Mutational analysis of a minibinder against TsaE

The target is the tRNA threonylcarbamoyladenosine biosynthesis protein TsaE from Alphaproteobacteria.

Target sequence: MVFLPDDAATAQLGAALAALLRRGDLVVLEGDLGAGKTALARAIIRTLMGDPRMDVPSPSFALVQPYEGKGLSVIHADLYRLAAAGDVSELGLLDDPDAIVIVEWAERSPEIEAEASVRVELSVPHSGEGREASVTFGDERSLEKPNG

Starting binder sequence: QSLSELRAEFLEILIAILDAEAEGKKFTFSKFGKSKDEILEMIDRLIKDDKKYDSRKEAFRRFKADLEAQQ

Predicted structure:
């Protein structure tokens, strides 16, 4: 559990996560509306792209926003509006096995949830001040499951 | 120790390294119940366990060099 007293702390968490991410990671950002998911996604992407002022808009309307730079492919998705936009498979989020994929509102898709290699749960502490983050790293994508 | 466990354990250490860097302060090794050598070894494992060529290994090499130079 990491306490985030202000936006600078969120940026430092984003920088630390970016350094620990590897190509092929699927990052799911979870938490209620206003818990800081987009701010954290922005910090991660700015660090990965090496541009601390890069415009990282919320992809809630476009659903998917790709980024290319520093030898990386990054995909930022927001599934909040998924029911209005169609099936998650049509978004192609997992098509490039070397892309880093960052998904907000991943609970809208059991398929994406099952494939997460990094999970970040954001919440507002009981005091109402700041944010809390719980980060879980999973193993690399496991071997395919045989039909049983 | 799996890579996922190593990444989880190092996350808070890395946040503290970045905070110290931003403030121009020395990183405090004992804050985490670890020696300087233990933390340097964790960094080496993160560099070594990356199975793909990744420009972010350069960030870990820089962190290691900075900590090694610290008195």

Every structure and binding outcome described here is a computational prediction, not a measurement.

The first variant carries R56M, in helix 3 of the binder. Arg56 lies against target Ala19, Leu21, Arg22 and Leu48 and hydrogen-bonds to the Leu21 backbone. The variant is predicted to be a far weaker binder than its parent, the starting design, and is discarded. No reliable binding mode emerges. A long, nonpolar side chain may suit this site poorly, although that need not mean arginine is required.

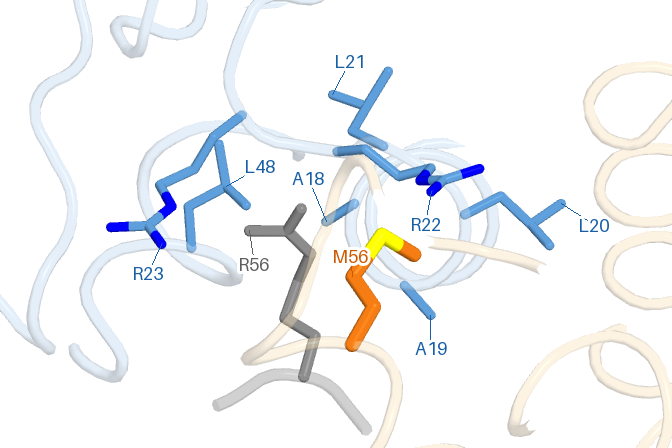
R56M overlaid on the parent pose, with the old side chain in gray, the new one in orange, and target residues including Ala19, Leu21, Arg22 and Leu48 in blue. Only one of the repeated predictions is pictured each time, with dashes for its possible hydrogen bonds; the text follows the consensus of the predictions, so the two can differ.

Y53P replaces a binder loop tyrosine whose backbone hydrogen-bonds to target Arg23. Relative to the parent, predicted binding improves greatly, and this variant becomes the parent. Pro53 rests on target Leu72. Binder Arg7 gains contact with target Arg22, binder Asp49 forms a salt bridge to that same arginine, and the backbone of binder Asp50 bonds to target Arg23, while binder Arg56 loses its bond to target Leu21. Proline restricts backbone rotation and may hold the loop in a shape that fits the target.

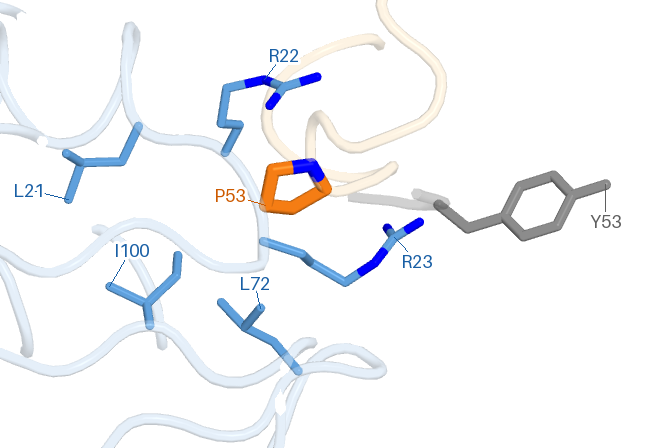
Y53P, with the previous binder overlaid on the new pose, near target Arg22, Arg23 and Leu72.

R7V and I15N both alter helix 1. Binder Arg7 forms a salt bridge with target Asp25, hydrogen-bonds to the target's Leu20 backbone and contacts its Leu20, Arg22 and Phe137; binder Ile15 meets target Val2 and Leu13. Under these mutations, computed affinity drops sharply, and the parent is retained. The variant cannot be placed with confidence. Valine cannot reproduce arginine's polar bonds, and asparagine brings an amide to a hydrophobic patch, so either could be responsible.

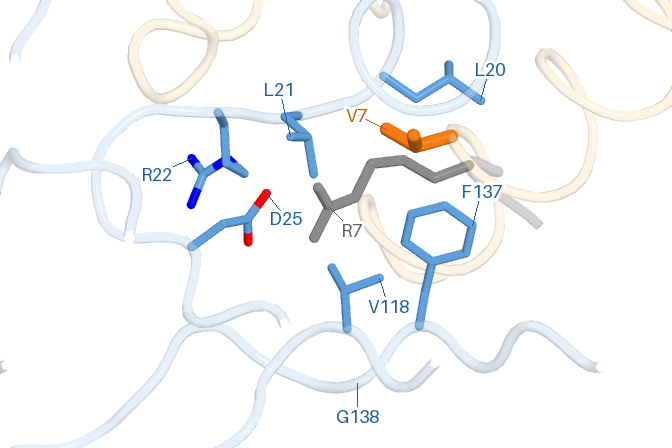
R7V overlaid on the parent pose, near target Leu20, Arg22, Asp25 and Phe137.

K51E reverses a charge in the binder loop. Lys51 lies along target Arg22, shares a backbone hydrogen bond with target Arg23 and forms a salt bridge with target Asp98. The variant shows greatly reduced predicted binding and is set aside. Glu51 keeps only the Arg22 contact, while binder Arg7 and Asp50 lose their links to target Arg22 and Arg23, respectively. In this parent, the bridge to Asp98 probably helps seat the loop.

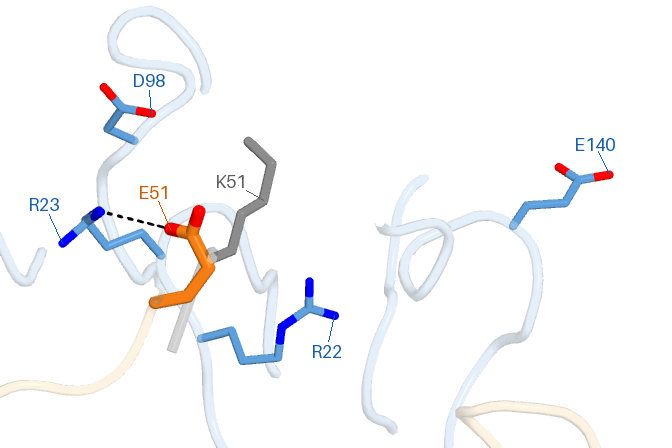
K51E beside target Arg22, Arg23 and Asp98.

L18Y and L46M replace binder leucines in helices 1 and 2. Leu18 contacts target Gln12 and Ala16, and Leu46 contacts target Leu20. This variant is expected to be a much weaker binder than the parent and is not kept. Its position on the target is uncertain. Tyrosine may be too bulky against the target helix, or methionine may pack less well, but the two effects are not separated.

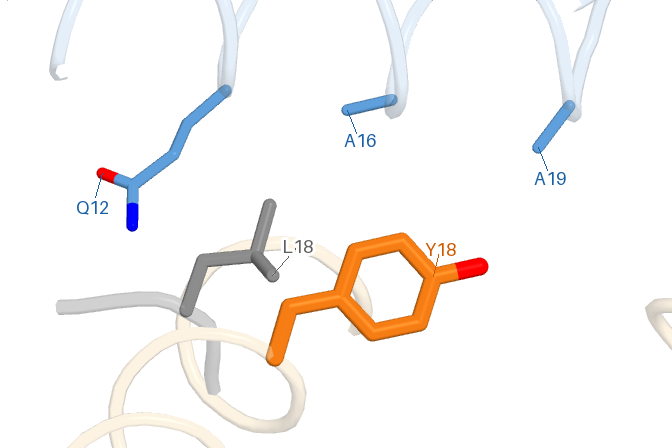
L18Y overlaid on the parent pose, near target Gln12, Ala16 and Ala19.

A59L enlarges a helix 3 residue of the binder that has no consistent target contact. Relative to the parent, modelled binding deteriorates severely, so the parent stays. The binder adopts a different pose, in which its Leu59 grazes target Glu90 and Leu91. The added bulk may disturb the original arrangement when the surrounding side chains are left as they are.

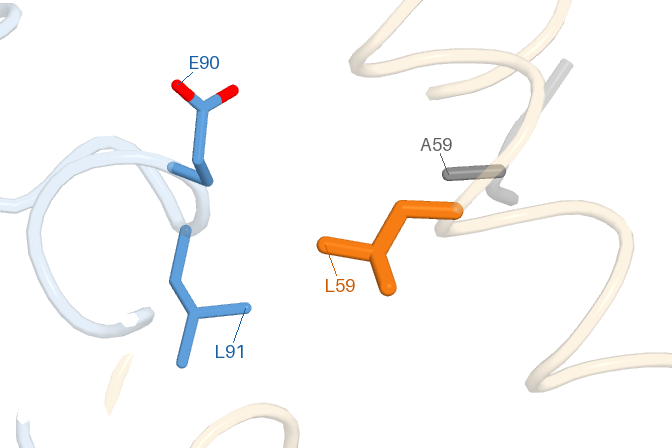
A59L, with the previous binder overlaid on the new pose, near target Glu90 and Leu91.

L18Y is next paired with L46V, again replacing the binder leucines that meet target Gln12 and Ala16 and target Leu20, respectively. Under this pair, predicted affinity falls steeply, and neither mutation is kept. No dependable pose is found. Tyrosine is common to both pairings and is a reasonable suspect, but position 46 could equally tolerate neither methionine nor the shorter valine.

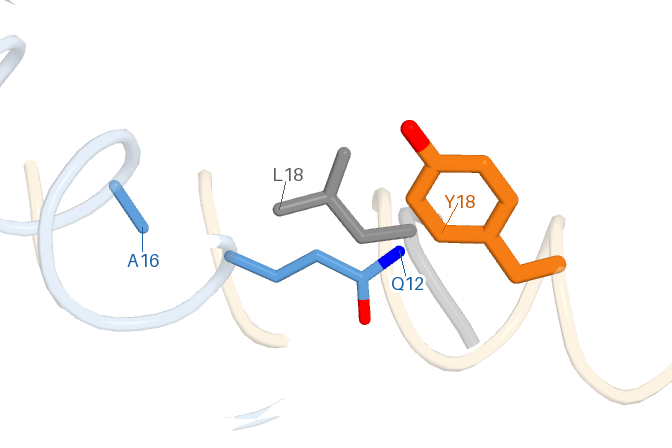
L18Y overlaid on the parent pose, beside target Gln12 and Ala16.

F10L and K52F change helix 1 and the loop. Binder Phe10 rests on target Leu20, and binder Lys52 hydrogen-bonds to the backbone of target Ala19. The variant shows much poorer computed binding and is dropped. With no trustworthy pose, the cause remains open: leucine may cover Leu20 less fully, and a phenylalanine side chain cannot donate lysine's hydrogen bond.

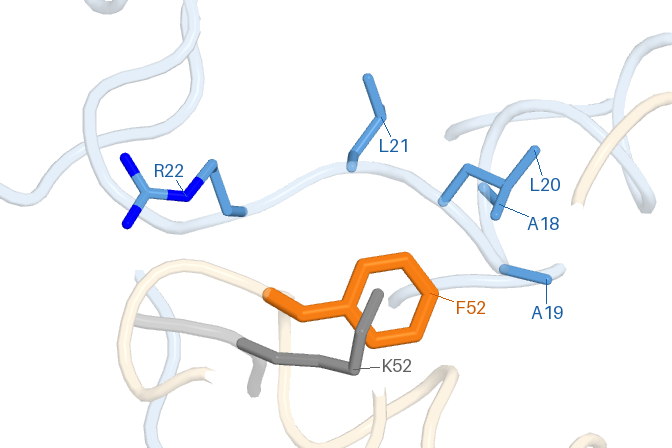
K52F overlaid on the parent pose, near target Ala19, Leu20, Leu21 and Arg22.

K51E with K52F removes adjacent binder lysines, the first contacting target Arg22, Arg23 and Asp98 and the second bonding to target Ala19. The variant is predicted to be a weaker binder than the parent, which is retained. Glu51 keeps the Arg22 contact and the Arg23 backbone bond but lacks the salt bridge. Phe52 lies against target Leu20, Leu21 and Arg22. This new packing apparently does not make up for the lost polar interactions.

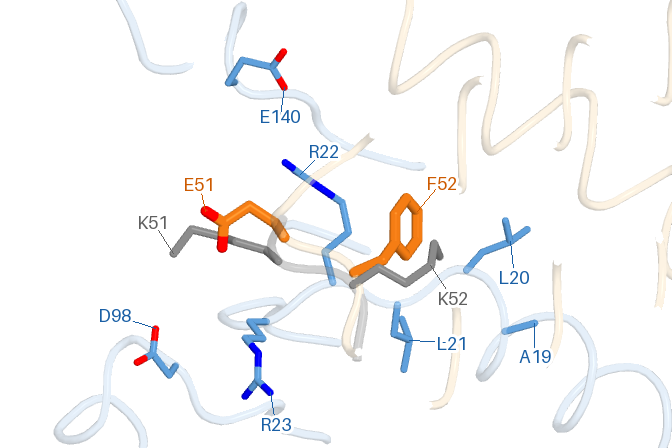
K52F and K51E with target Ala19 through Arg23 and Asp98.

F10I alone replaces the binder's aromatic ring against target Leu20. Relative to the parent, predicted binding deteriorates greatly, and the mutation is rejected. Ile10 still reaches Leu20, but the pose shifts. Binder Leu46 leaves target Leu20, binder Arg7 leaves target Arg22, and binder Asp50 loses its bond to target Arg23. The ring may therefore set the spacing of the surrounding interface in a way that a smaller, branched side chain cannot.

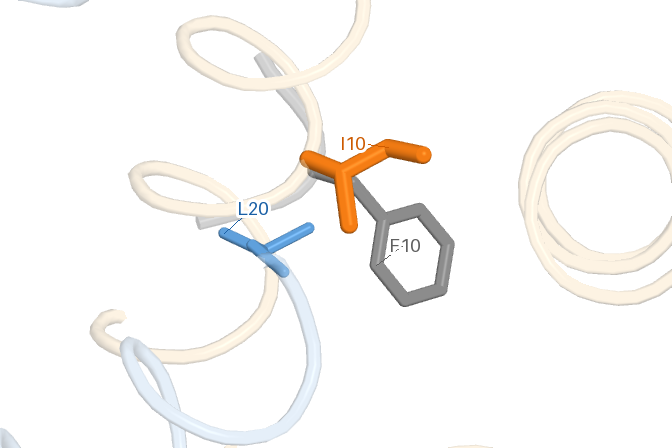
F10I against target Leu20.

R56S and A59L are combined in helix 3. In the parent, binder Arg56 only brushes target Ala18, Ala19, Thr47 and Leu48, and binder Ala59 makes no lasting contact. Under these mutations, predicted affinity moves upward, and the variant becomes the parent. Ser56 sits against target Ala19, which Leu59 also touches lightly. Because A59L alone is strongly unfavorable in the same background, serine appears to change what position 59 can accommodate, perhaps by freeing space. Whether R56S would suffice alone is untested.

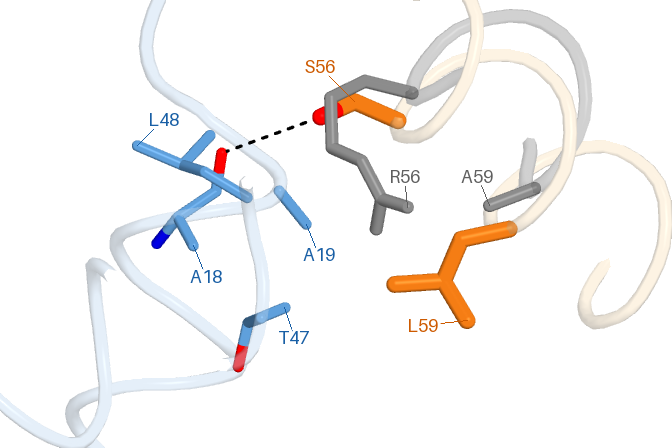
R56S and A59L near target Ala18, Ala19, Thr47 and Leu48.

D19R reverses the charge of a binder helix 1 residue that skims target Gln12. The variant shows essentially unchanged predicted binding and is not adopted. Arg19 makes similarly slight contact with Gln12, and binder Ser4 loses its packing against target Gly138. Charge seems to matter little at this peripheral site.

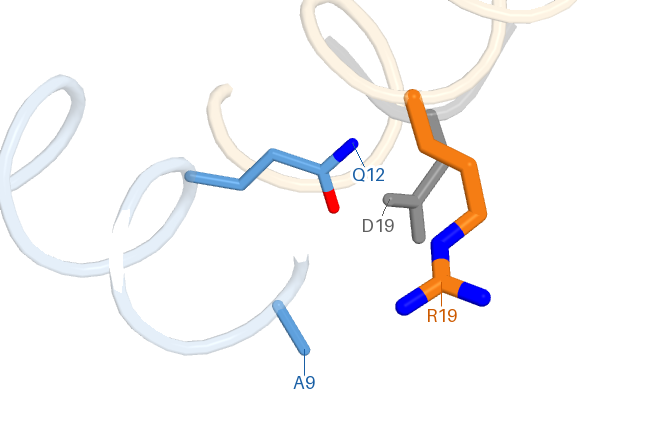
D19R near target Ala9 and Gln12.

D19R is then combined with K51E. Binder Asp19 grazes target Gln12, while binder Lys51 now lies against the like-charged target Arg22 and bonds to the target's Arg23 backbone, with no salt bridge. The variant is predicted to be about equal to the parent in binding, and the parent stays. Arg19 brushes target Ala9 and Gln12, and binder Ile15 gains contact with target Leu13. Glu51 preserves the packing and backbone bond but sits near the like-charged target Asp98. With no bridge to lose, K51E plausibly trades one repulsion for another.

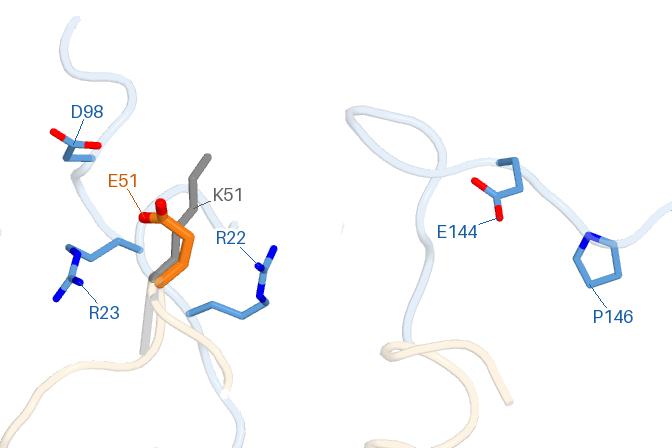
K51E in the variant with D19R, beside target Arg22, Arg23 and Asp98.

K51E with F60L alters the binder lysine at target Arg22 and Arg23 and the helix 3 phenylalanine resting on target Ala19. Relative to the parent, computed binding persists largely unchanged, and the pair is not carried forward. Leu60 maintains the Ala19 contact, suggesting that a ring is unnecessary, and Glu51 retains lysine's packing and backbone bond, close to target Asp98. Binder Lys52 gains hydrogen bonds to target Leu20, Leu21 and Arg23. These may offset the links lost from binder Arg7 to target Arg22 and from binder Asp50 to target Arg23.

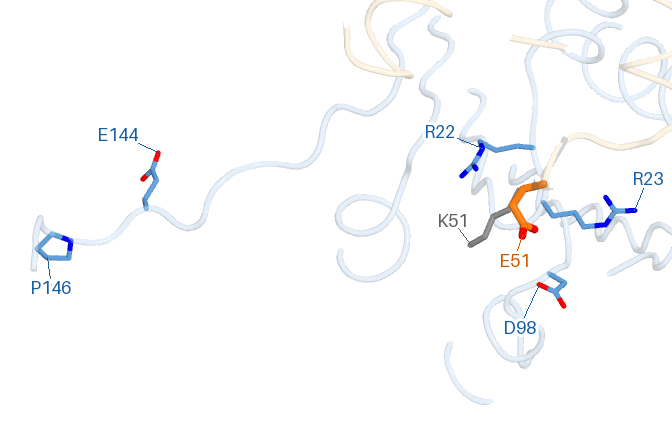
K51E in the variant with F60L, beside target Arg22, Arg23 and Asp98.

R7K and D19E both preserve charge in helix 1. Binder Arg7 bonds to target Asp25 and the target's Leu20 backbone while lying against its Leu20, Arg22 and Phe137; binder Asp19 just reaches target Gln12. Under these mutations, modelled affinity moves downward, and the parent is kept. Lys7 retains only the Phe137 contact, and Glu19 remains marginal. Binder Leu11 and Ile15 gain target Leu13 and binder Lys52 bonds to target Leu21, but binder Leu3 and Ser4 lose target Arg22 and Gly138, respectively. Neither mutation is isolated, although one plausible explanation is that lysine cannot span the acid and the backbone as arginine's broad guanidinium group does.

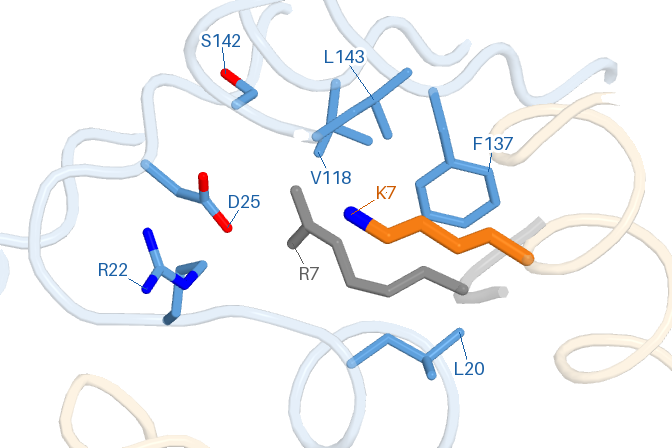
R7K among target Leu20, Arg22, Asp25 and Phe137.

D19T and F60W replace the binder aspartate near target Gln12 and the binder phenylalanine on target Ala19. The variant shows sharply reduced predicted binding and is discarded. Thr19 has no persistent contact, whereas Trp60 meets target Ala19 and Leu20 and hydrogen-bonds to the Ala19 backbone. Binder Lys52 and Ser55 gain bonds to the backbones of target Leu20 and Leu48, respectively, but binder Arg7 loses target Arg22 and binder Leu46 loses target Leu20. The large indole may displace more useful packing, though a cost from threonine, which favors helices poorly, cannot be excluded.

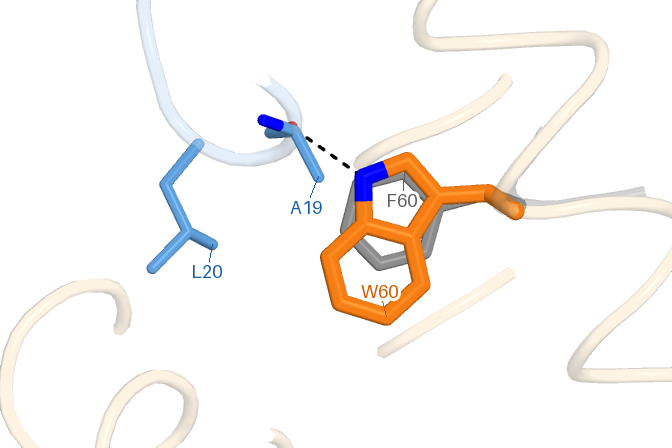
F60W against target Ala19 and Leu20.

E12H with K51E changes a binder helix 1 glutamate that has no regular target contact and the loop lysine beside target Arg22 and Arg23. The variant is expected to bind about as well as the parent and is not adopted. His12 only grazes target Met1 and Val2. Glu51 again keeps the packing and backbone bond while lying near target Asp98, so both changes seem to leave the main interface intact.

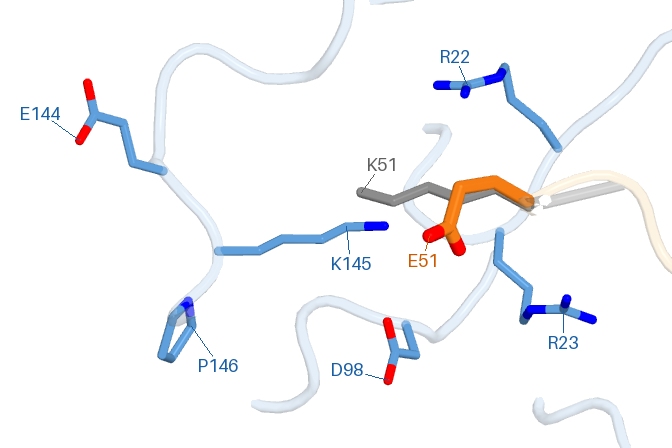
K51E in the variant with E12H, beside target Arg22, Arg23 and Asp98.

The best design carries Y53P, R56S and A59L. It is predicted to bind far better than the starting design, and its interface is modelled with confidence.

Final binder sequence: QSLSELRAEFLEILIAILDAEAEGKKFTFSKFGKSKDEILEMIDRLIKDDKKPDSSKELFRRFKADLEAQQ

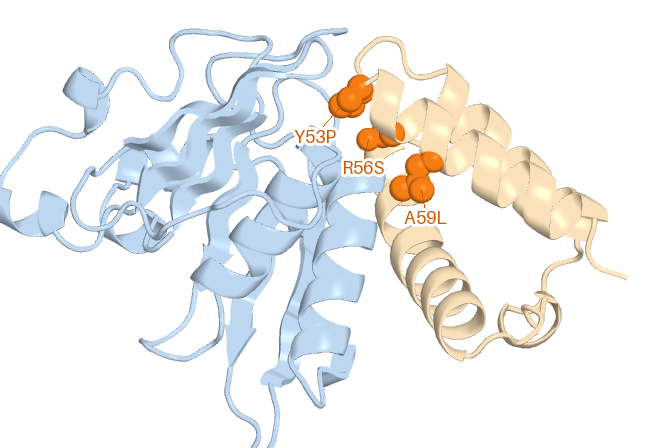
The final complex, with the target in pale blue, the binder in pale orange and the side chains that differ from the start as orange spheres.

The predictions favor a binder that covers the hydrophobic surface around target Ala16, Ala19 and Leu20 and makes polar bonds at its edge. Binder Leu11, Leu14, Ile15 and Leu18 supply the nonpolar face of helix 1, joined by Leu46 from helix 2, and Phe10 appears to support the pose. Binder position 7 favors arginine, which links target Asp25 and the Leu20 backbone, while binder Leu3 and Ser4 extend the interface to target Arg22 and Asp139. The binder loop favors Pro53 against target Leu72, an acidic Asp49 opposite target Arg22, backbone bonds to target Arg23, and a hydrogen-bond donor at position 52. Facing target Ala19, helix 3 does best with a small Ser56 alongside Leu59, and accepts phenylalanine or leucine at position 60.

The predictions disfavor Met56, Ile10, and Leu59 alongside Arg56 in the binder. Variants containing Val7, Lys7, Leu10, Asn15, Tyr18, Met46, Val46, Phe52, Thr19 or Trp60 also fare worse, although each is seen only with a second mutation. Peripheral binder positions 12 and 19 tolerate changes of charge without predicted gain, whereas reversing the charge at position 51 is best avoided wherever its lysine bridges to target Asp98.